# Nanobody edits against a Chlorobiales glutaredoxin domain-containing protein

Target, a glutaredoxin domain-containing protein from Chlorobiales (possibly one domain of it): MDRKIVMYSTTWCPDCHRTERILNEQKIAFEKVDIEAEPAAAEIVMKHANGKRVVPTLVWNEQGSEKVLLNPRPAQLLEALGVA

Starting nanobody, numbered sequentially along the chain: EVQLVESGGGLVQPGGSLRLSCAASRFTFSDYWMYWVRQAPGKGLEWVSEIDPGGGSTKYPDSVKGRFTISRDNAKNTLYLQMNSLRPEDTAVYYCAAAEVDDDGRPNYAGAYRGQGTLVTVSS

Predicted complex (target, then binder):
Amino acid sequence: MDRKIVMYSTTWCPDCHRTERILNEQKIAFEKVDIEAEPAAAEIVMKHANGKRVVPTLVWNEQGSEKVLLNPRPAQLLEALGVA
Amino acid sequence: EVQLVESGGGLVQPGGSLRLSCAASRFTFSDYWMYWVRQAPGKGLEWVSEIDPGGGSTKYPDSVKGRFTISRDNAKNTLYLQMNSLRPEDTAVYYCAAAEVDDDGRPNYAGAYRGQGTLVTVSS
């Protein structure tokens, strides 16, 4: 099943840039959403992160289950996406 | 409350050097991840360096790696950016930014504080 990953980010965030680079290198499609530009997106992140605006935050559905990663390290990201 | 004041900007010719400083006050400087972020005319913000709270780990994008060096002096609450081999595309307003550490020890970029910036112009 194809997953539709949403990556919540800000414009200059170094960890967001690193995460985006990894996704691109693995040819994994994602939608990038700027939480400073979209208040509703910030609220989504805060619901997953106990009220904090953690970026990057990745959200997707996998077999009917919602998956969330809060600023994952590269190894955590690759493992969650079944690449490592 | 948090106060960040950048200085050291100016006009410099290509190939030249500048050293930027950022004086921090009204927070515990040594607890924060620190950044230099720049905005070129008509462009968005671009991260150009990162240093952890202790000063032991630094990180740079490829565009400035090998030319820029971030450092901090926690005793003086001051952040520095040494810029060497400057190019016209380095022309920008340079901002000092401070990110709180979250519960996992990671920087909180969305809540980061930013100073007013200092202009660097690289032109012959």

All structures and effects on binding reported here were computed, and none was measured in an experiment.

Round 1. Tyr109Val replaced a nanobody CDR3 residue that lay against target Trp12, Cys13, Pro14, Asp15 and Val55 and hydrogen-bonded to Asp15. Predicted binding was essentially unchanged, and the starting design remained the parent sequence. Valine reached only Trp12 and Cys13, but binder Ala110 picked up target Val55, perhaps offsetting the lost contacts.

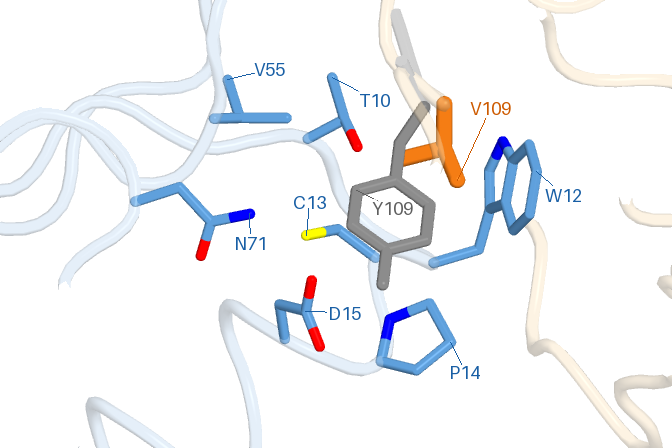
Tyr109Val near target Trp12, Cys13, Pro14, Asp15 and Val55, with the old side chain gray, the new one orange and target residues blue. Throughout, dashed lines are the polar contacts of just the one model drawn; a bond that most other predictions lack is treated as absent in the text.

Round 2. Tyr35Trp, Lys59Asp and Asp103Met were combined. Tyr35 in CDR1 had touched target Trp12 and Pro14, Lys59 in CDR2 had sat near the like-charged target Arg18, and Asp103 in CDR3 had formed a salt bridge with target Lys52. The result was a predicted loss. No reliable pose emerged, so the cause could not be traced.

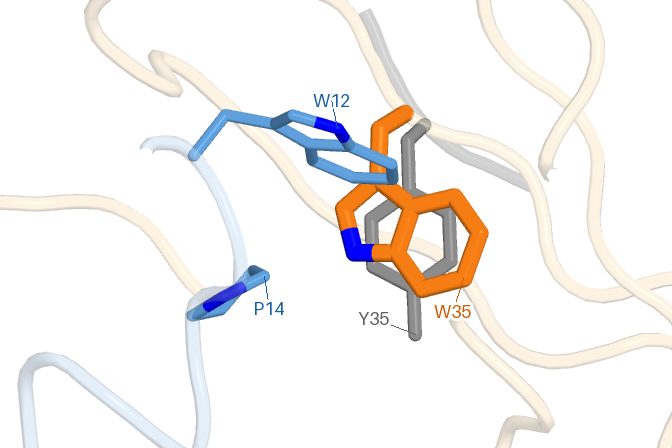
Tyr35Trp beside target Trp12 and Pro14.

Round 3. The edits were Lys59Trp, Asn108Leu and Gly111His. Lys59 had been near target Arg18; in CDR3, Asn108 had grazed target Arg53 and Gly111 had lacked a stable contact. The modelled interface improved, and this became the parent sequence. His111 hydrogen-bonded to the Arg53 backbone, while Trp59 and Leu108 only brushed the target. Binder Leu45 gained a backbone hydrogen bond to target Thr11 and binder Glu50 a salt bridge to Arg18, although Asp103 lost its bridge. The new bonds and relief of charge repulsion may have helped, but no single edit could be credited.

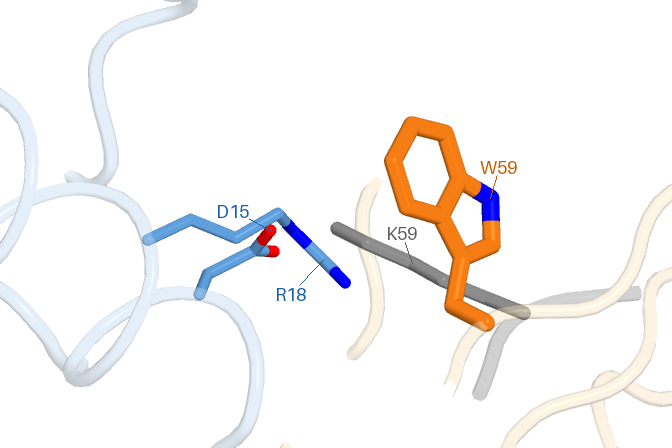
Lys59Trp with target Asp15 and Arg18.

Round 4. Arg106Ser and Tyr109Lys altered CDR3. Arg106 had hydrogen-bonded to the backbone of target Asn71 and rested against Asn71 and Arg73, while Tyr109 had covered target Trp12 through Asp15 and Val55. Predicted binding was reduced. The nanobody adopted a different pose in which neither new residue held a contact, suggesting that one or both originals helped position the loop.

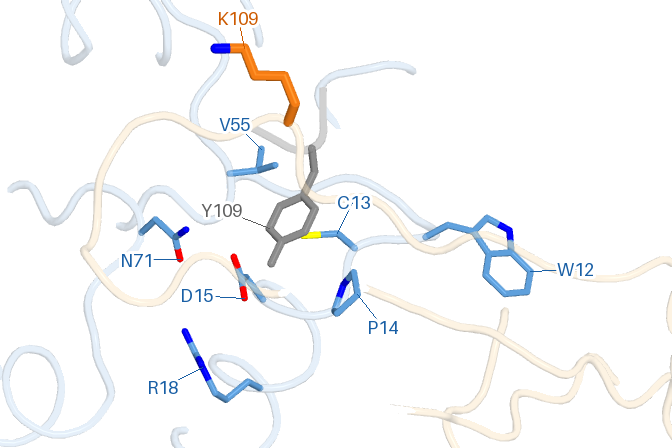
Tyr109Lys with target Trp12 through Asp15 and Val55.

Round 5. Glu50Tyr, Arg106His and Ala110Trp came together. Glu50 in CDR2 had contacted target Pro14 and Arg18, Arg106 had met target Asn71 and Arg73, and Ala110 had touched target Arg53 and bonded to it through its own backbone. A large predicted loss followed. There was no dependable pose; crowding by the bulkier residues at 50 and 110 was one possible cause.

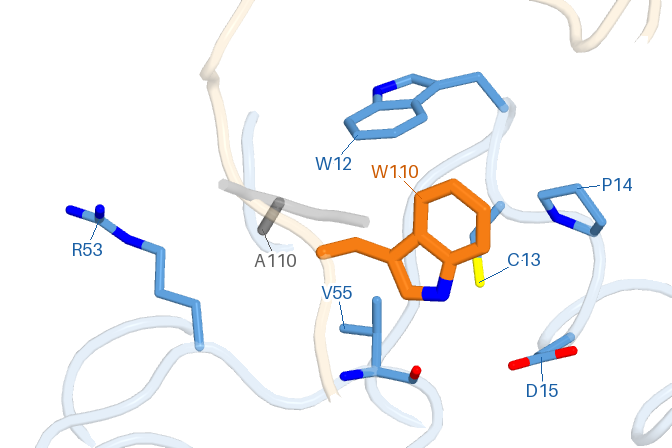
Ala110Trp with target Trp12, Arg53 and Val55.

Round 6. Arg106Tyr, Ala110Phe and His111Leu changed the residue bonded to target Asn71 and the two bonded to target Arg53. The modelled interface deteriorated sharply, and the nanobody could not be placed with confidence. Leucine cannot form side-chain hydrogen bonds and phenylalanine needs much more room than alanine, but the effects were not separable.

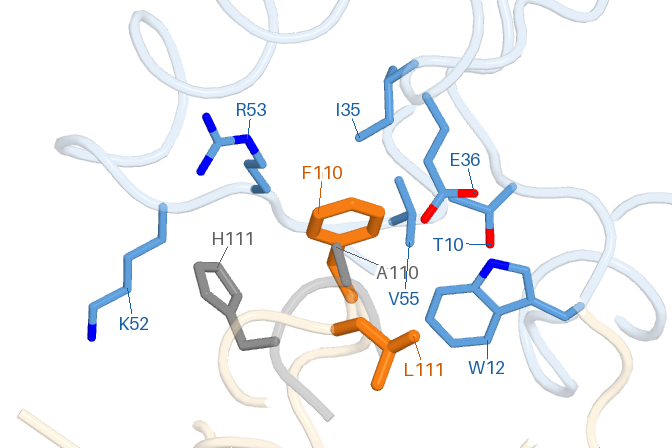
Ala110Phe and His111Leu near target Ile35, Lys52, Arg53 and Val55.

Round 7. Tyr35Leu alone replaced the ring lying against target Trp12 and Pro14. It was predicted to strengthen binding and was carried forward. Leucine kept both contacts, although binder Asp62 lost a salt bridge to target Arg21 and binder Glu50 came near the like-charged target Asp15. A smaller, wholly nonpolar side chain probably fitted this hydrophobic patch better.

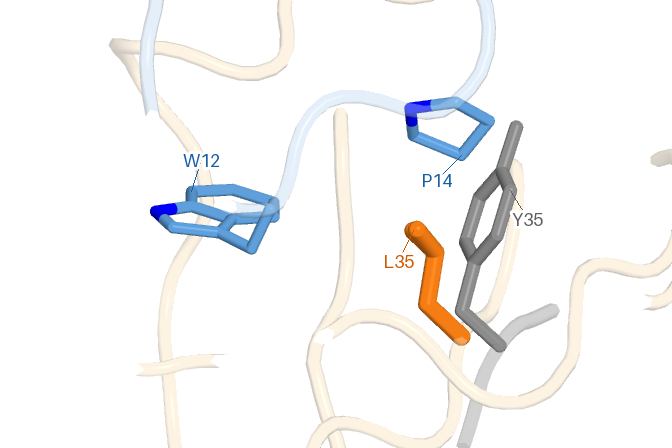
Tyr35Leu beside target Trp12 and Pro14.

Round 8. Leu35Tyr and His111Gly restored two starting residues, alongside Gly54Asp in CDR2. Leu35 had touched target Trp12 and Pro14, His111 had bonded to the target Arg53 backbone, and Gly54 had made no lasting contact. Predicted binding fell. Tyr35 reached only Trp12, Asp54 found no partner, and the Gly111 backbone bonded to target Glu36. Losing the Pro14 and Arg53 contacts plausibly contributed.

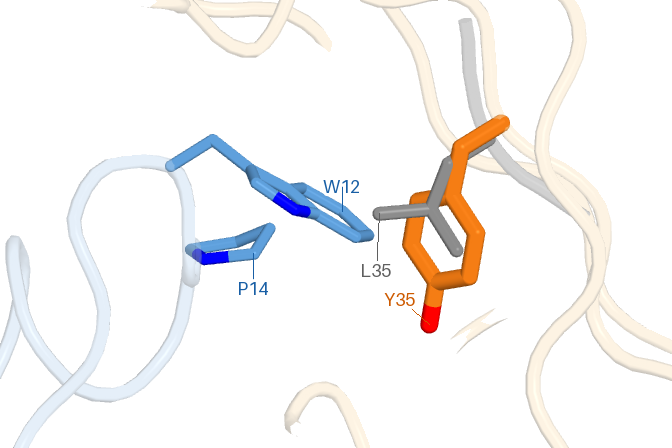
Leu35Tyr with target Trp12 and Pro14.

Round 9. Glu50Gln was paired with Tyr109His. Glu50 had touched target Pro14 close to Asp15, the hydrogen-bond partner of binder Tyr109. The pair was predicted to weaken binding. Gln50 only skimmed Pro14, and His109 covered target Trp12 through Asp15 without the hydrogen bond or the Val55 contact. These losses apparently outweighed any benefit from removing a negative charge near Asp15.

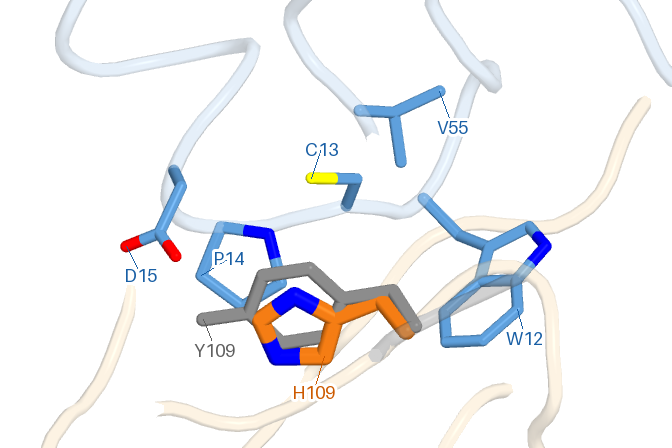
Tyr109His with target Trp12 through Asp15 and Val55.

Round 10. Tyr109Val recurred on the current parent sequence, where tyrosine still spanned target Trp12 through Asp15 and Val55. This time it gave a predicted loss. Valine again reached only Trp12 and Cys13, and binder Arg106 traded its bonds to the target Leu70 and Asn71 backbones for a salt bridge with Asp15, near Arg18. That rearrangement might explain the difference from round 1.

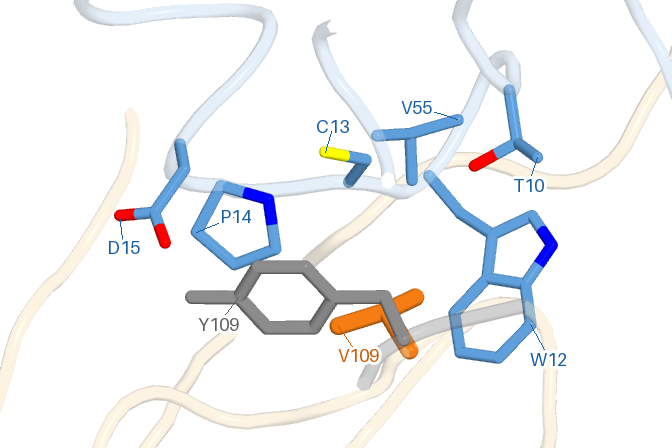
Tyr109Val with target Thr10, Trp12 through Asp15 and Val55.

Round 11. Arg106Lys and Tyr109Leu replaced the residues hydrogen-bonded to the target Leu70 and Asn71 backbones and to target Asp15, respectively. Predicted binding was greatly reduced, with no trustworthy pose. Keeping a positive charge at 106 and a hydrophobic group at 109 seemed insufficient, perhaps because shape and hydrogen-bond geometry mattered too.

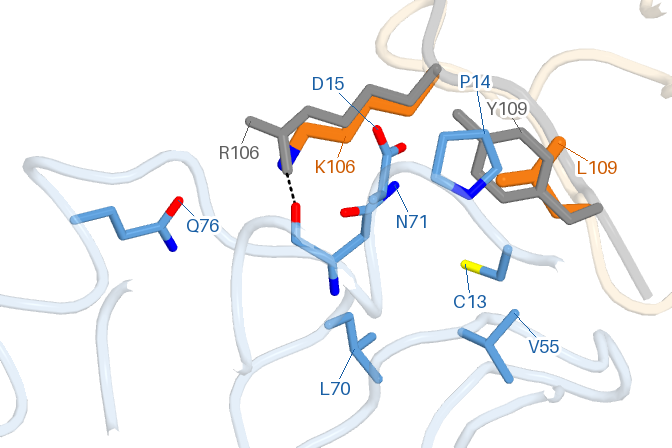
Tyr109Leu and Arg106Lys near target Pro14, Asp15, Leu70 and Asn71.

Round 12. Glu100Ser and His111Glu were made in CDR3. Glu100 had no consistent partner, whereas His111 had touched target Arg53 and bonded to its backbone. A predicted gain made this the new parent sequence. Ser100 remained unengaged; Glu111 kept the Arg53 interactions and also met target Lys52. Binder Ala110 gained target Val55 but lost its hydrogen bond to Arg53. An acidic side chain probably suited this basic loop, though no salt bridge appeared and neither edit was tested alone.

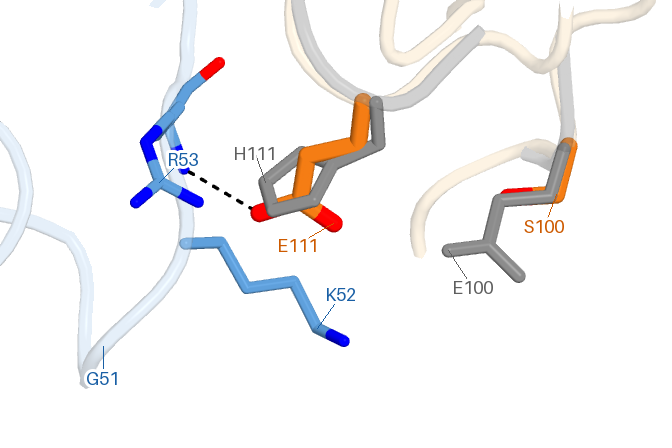
His111Glu and Glu100Ser with target Gly51, Lys52 and Arg53.

Round 13. Leu35Glu, Arg106Pro and Glu111Asp affected three target patches: Trp12 and Pro14, Asn71 and Arg73, and Lys52 and Arg53, respectively. The predicted loss was large, and no reliable complex was obtained. Charge against a nonpolar surface, a constrained loop backbone or a shorter reach at 111 could each have contributed.

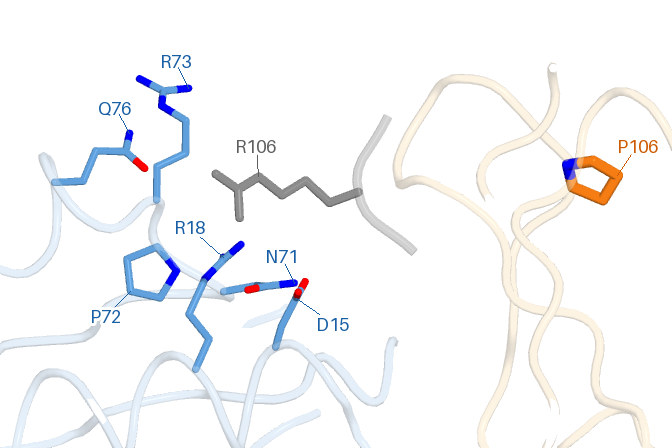
Arg106Pro, overlaid on the parent pose, near target Asp15, Asn71 and Arg73.

Round 14. Ala110Pro changed the small residue resting on target Arg53 and Val55. The modelled interface deteriorated. Proline kept both contacts and added target Thr10 and Ile35, while binder Glu111 lost target Lys52. The contacts did not clearly explain the result; proline's rigid backbone may have suited the loop poorly.

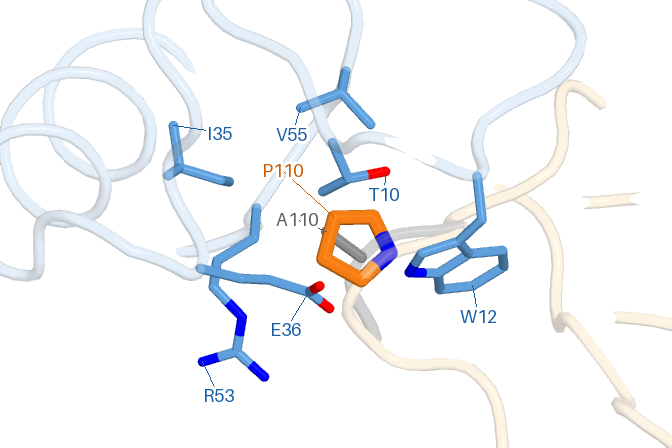
Ala110Pro among target Thr10, Ile35, Arg53 and Val55.

Round 15. Ala112Tyr enlarged a CDR3 residue that had only grazed target Trp12. Predicted binding was about the same, and the edit was not kept. Tyrosine lay against Trp12 and hydrogen-bonded to target Glu36, but binder Leu35 and Glu50 lost target Pro14, and binder Leu45 lost its bond to target Thr11. Gains and losses seemed to cancel.

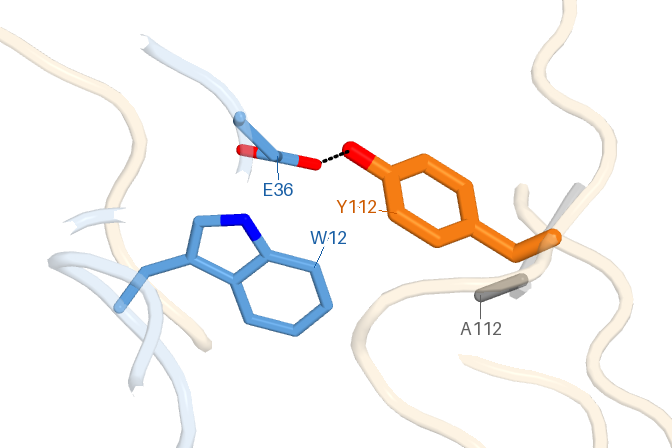
Ala112Tyr beside target Trp12 and Glu36.

Round 16. Leu35Tyr accompanied Ala110Tyr. Leu35 had contacted target Trp12 and Pro14, and Ala110 target Arg53 and Val55. Together the edits were predicted to weaken binding greatly, and the pose was uncertain. Round 7 had already favored leucine at 35, and a ring at 110 may have added crowding.

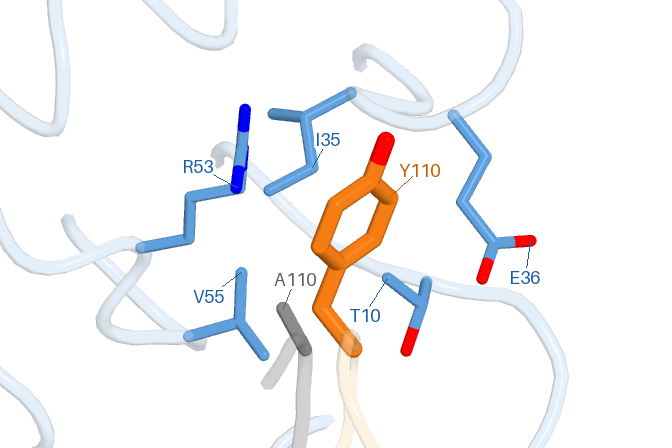
Ala110Tyr with target Ile35, Glu36, Arg53 and Val55.

Round 17. Arg106Tyr and Tyr109Arg swapped the side chains bonded to the target Asn71 backbone and to target Asp15. Predicted binding dropped steeply, leaving no credible pose to inspect. Arginine could in principle pair with Asp15, but it may have been a poor substitute for a ring over target Trp12 and Pro14.

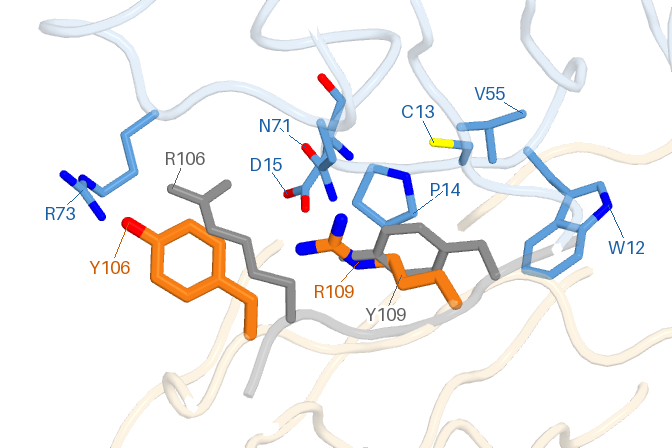
Tyr109Arg and Arg106Tyr, overlaid on the parent pose, with target Trp12, Asp15, Asn71 and Arg73.

Round 18. Arg106Lys, Tyr109Val and Ala112Leu were combined. On the target, Arg106 had met Asn71 and Arg73, Tyr109 had covered Trp12 through Asp15 and Val55, and Ala112 had brushed Trp12. The outcome was a large predicted loss without a dependable pose. As in rounds 4, 11 and 17, replacing both 106 and 109 probably removed too much support from CDR3.

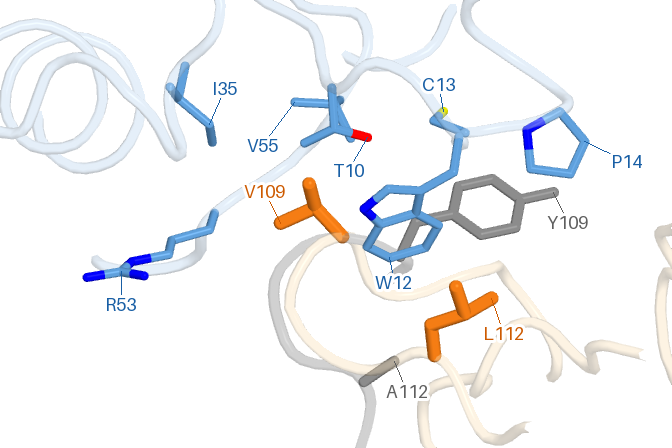
Tyr109Val and Ala112Leu near target Trp12, Pro14, Arg53 and Val55.

The best design came from round 12 and differed from the start by Tyr35Leu, Lys59Trp, Glu100Ser, Asn108Leu and Gly111Glu. Its predicted binding was greatly improved over the start, and its interface was modelled with moderate confidence.

Final sequence: EVQLVESGGGLVQPGGSLRLSCAASRFTFSDYWMLWVRQAPGKGLEWVSEIDPGGGSTWYPDSVKGRFTISRDNAKNTLYLQMNSLRPEDTAVYYCAAASVDDDGRPLYAEAYRGQGTLVTVSS

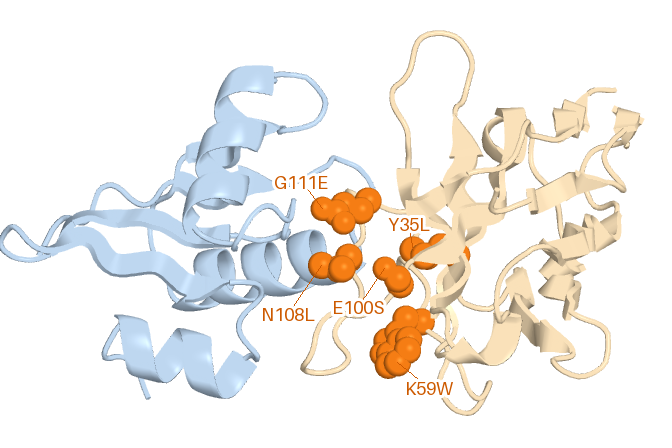
The final complex, with the target pale blue, the nanobody pale orange and side chains that differ from the start as orange spheres.

The predictions favored a nonpolar surface around target Trp12 and Pro14, supplied by binder Leu35 and framework residues Val37, Leu45 and Trp47, with Glu50 also touching Pro14. Leucine over tyrosine at 35 was the only predicted gain traced to a single edit. In CDR3, they favored tyrosine at 109 to cover target Trp12 through Asp15 and bond to Asp15, a small alanine at 110 against target Arg53 and Val55, and a hydrogen-bonding residue at 111, glutamate in the best design, beside target Lys52 and Arg53. Arginine at 106, bonded to the target Asn71 backbone, also appeared worth keeping, although it was never edited alone.

The predictions disfavored proline at 110 and replacing 106 and 109 together. Aromatic residues at 110 also looked best avoided, though they were tried only alongside other edits. Extra contacts did not by themselves bring a predicted gain, as rounds 14 and 15 showed.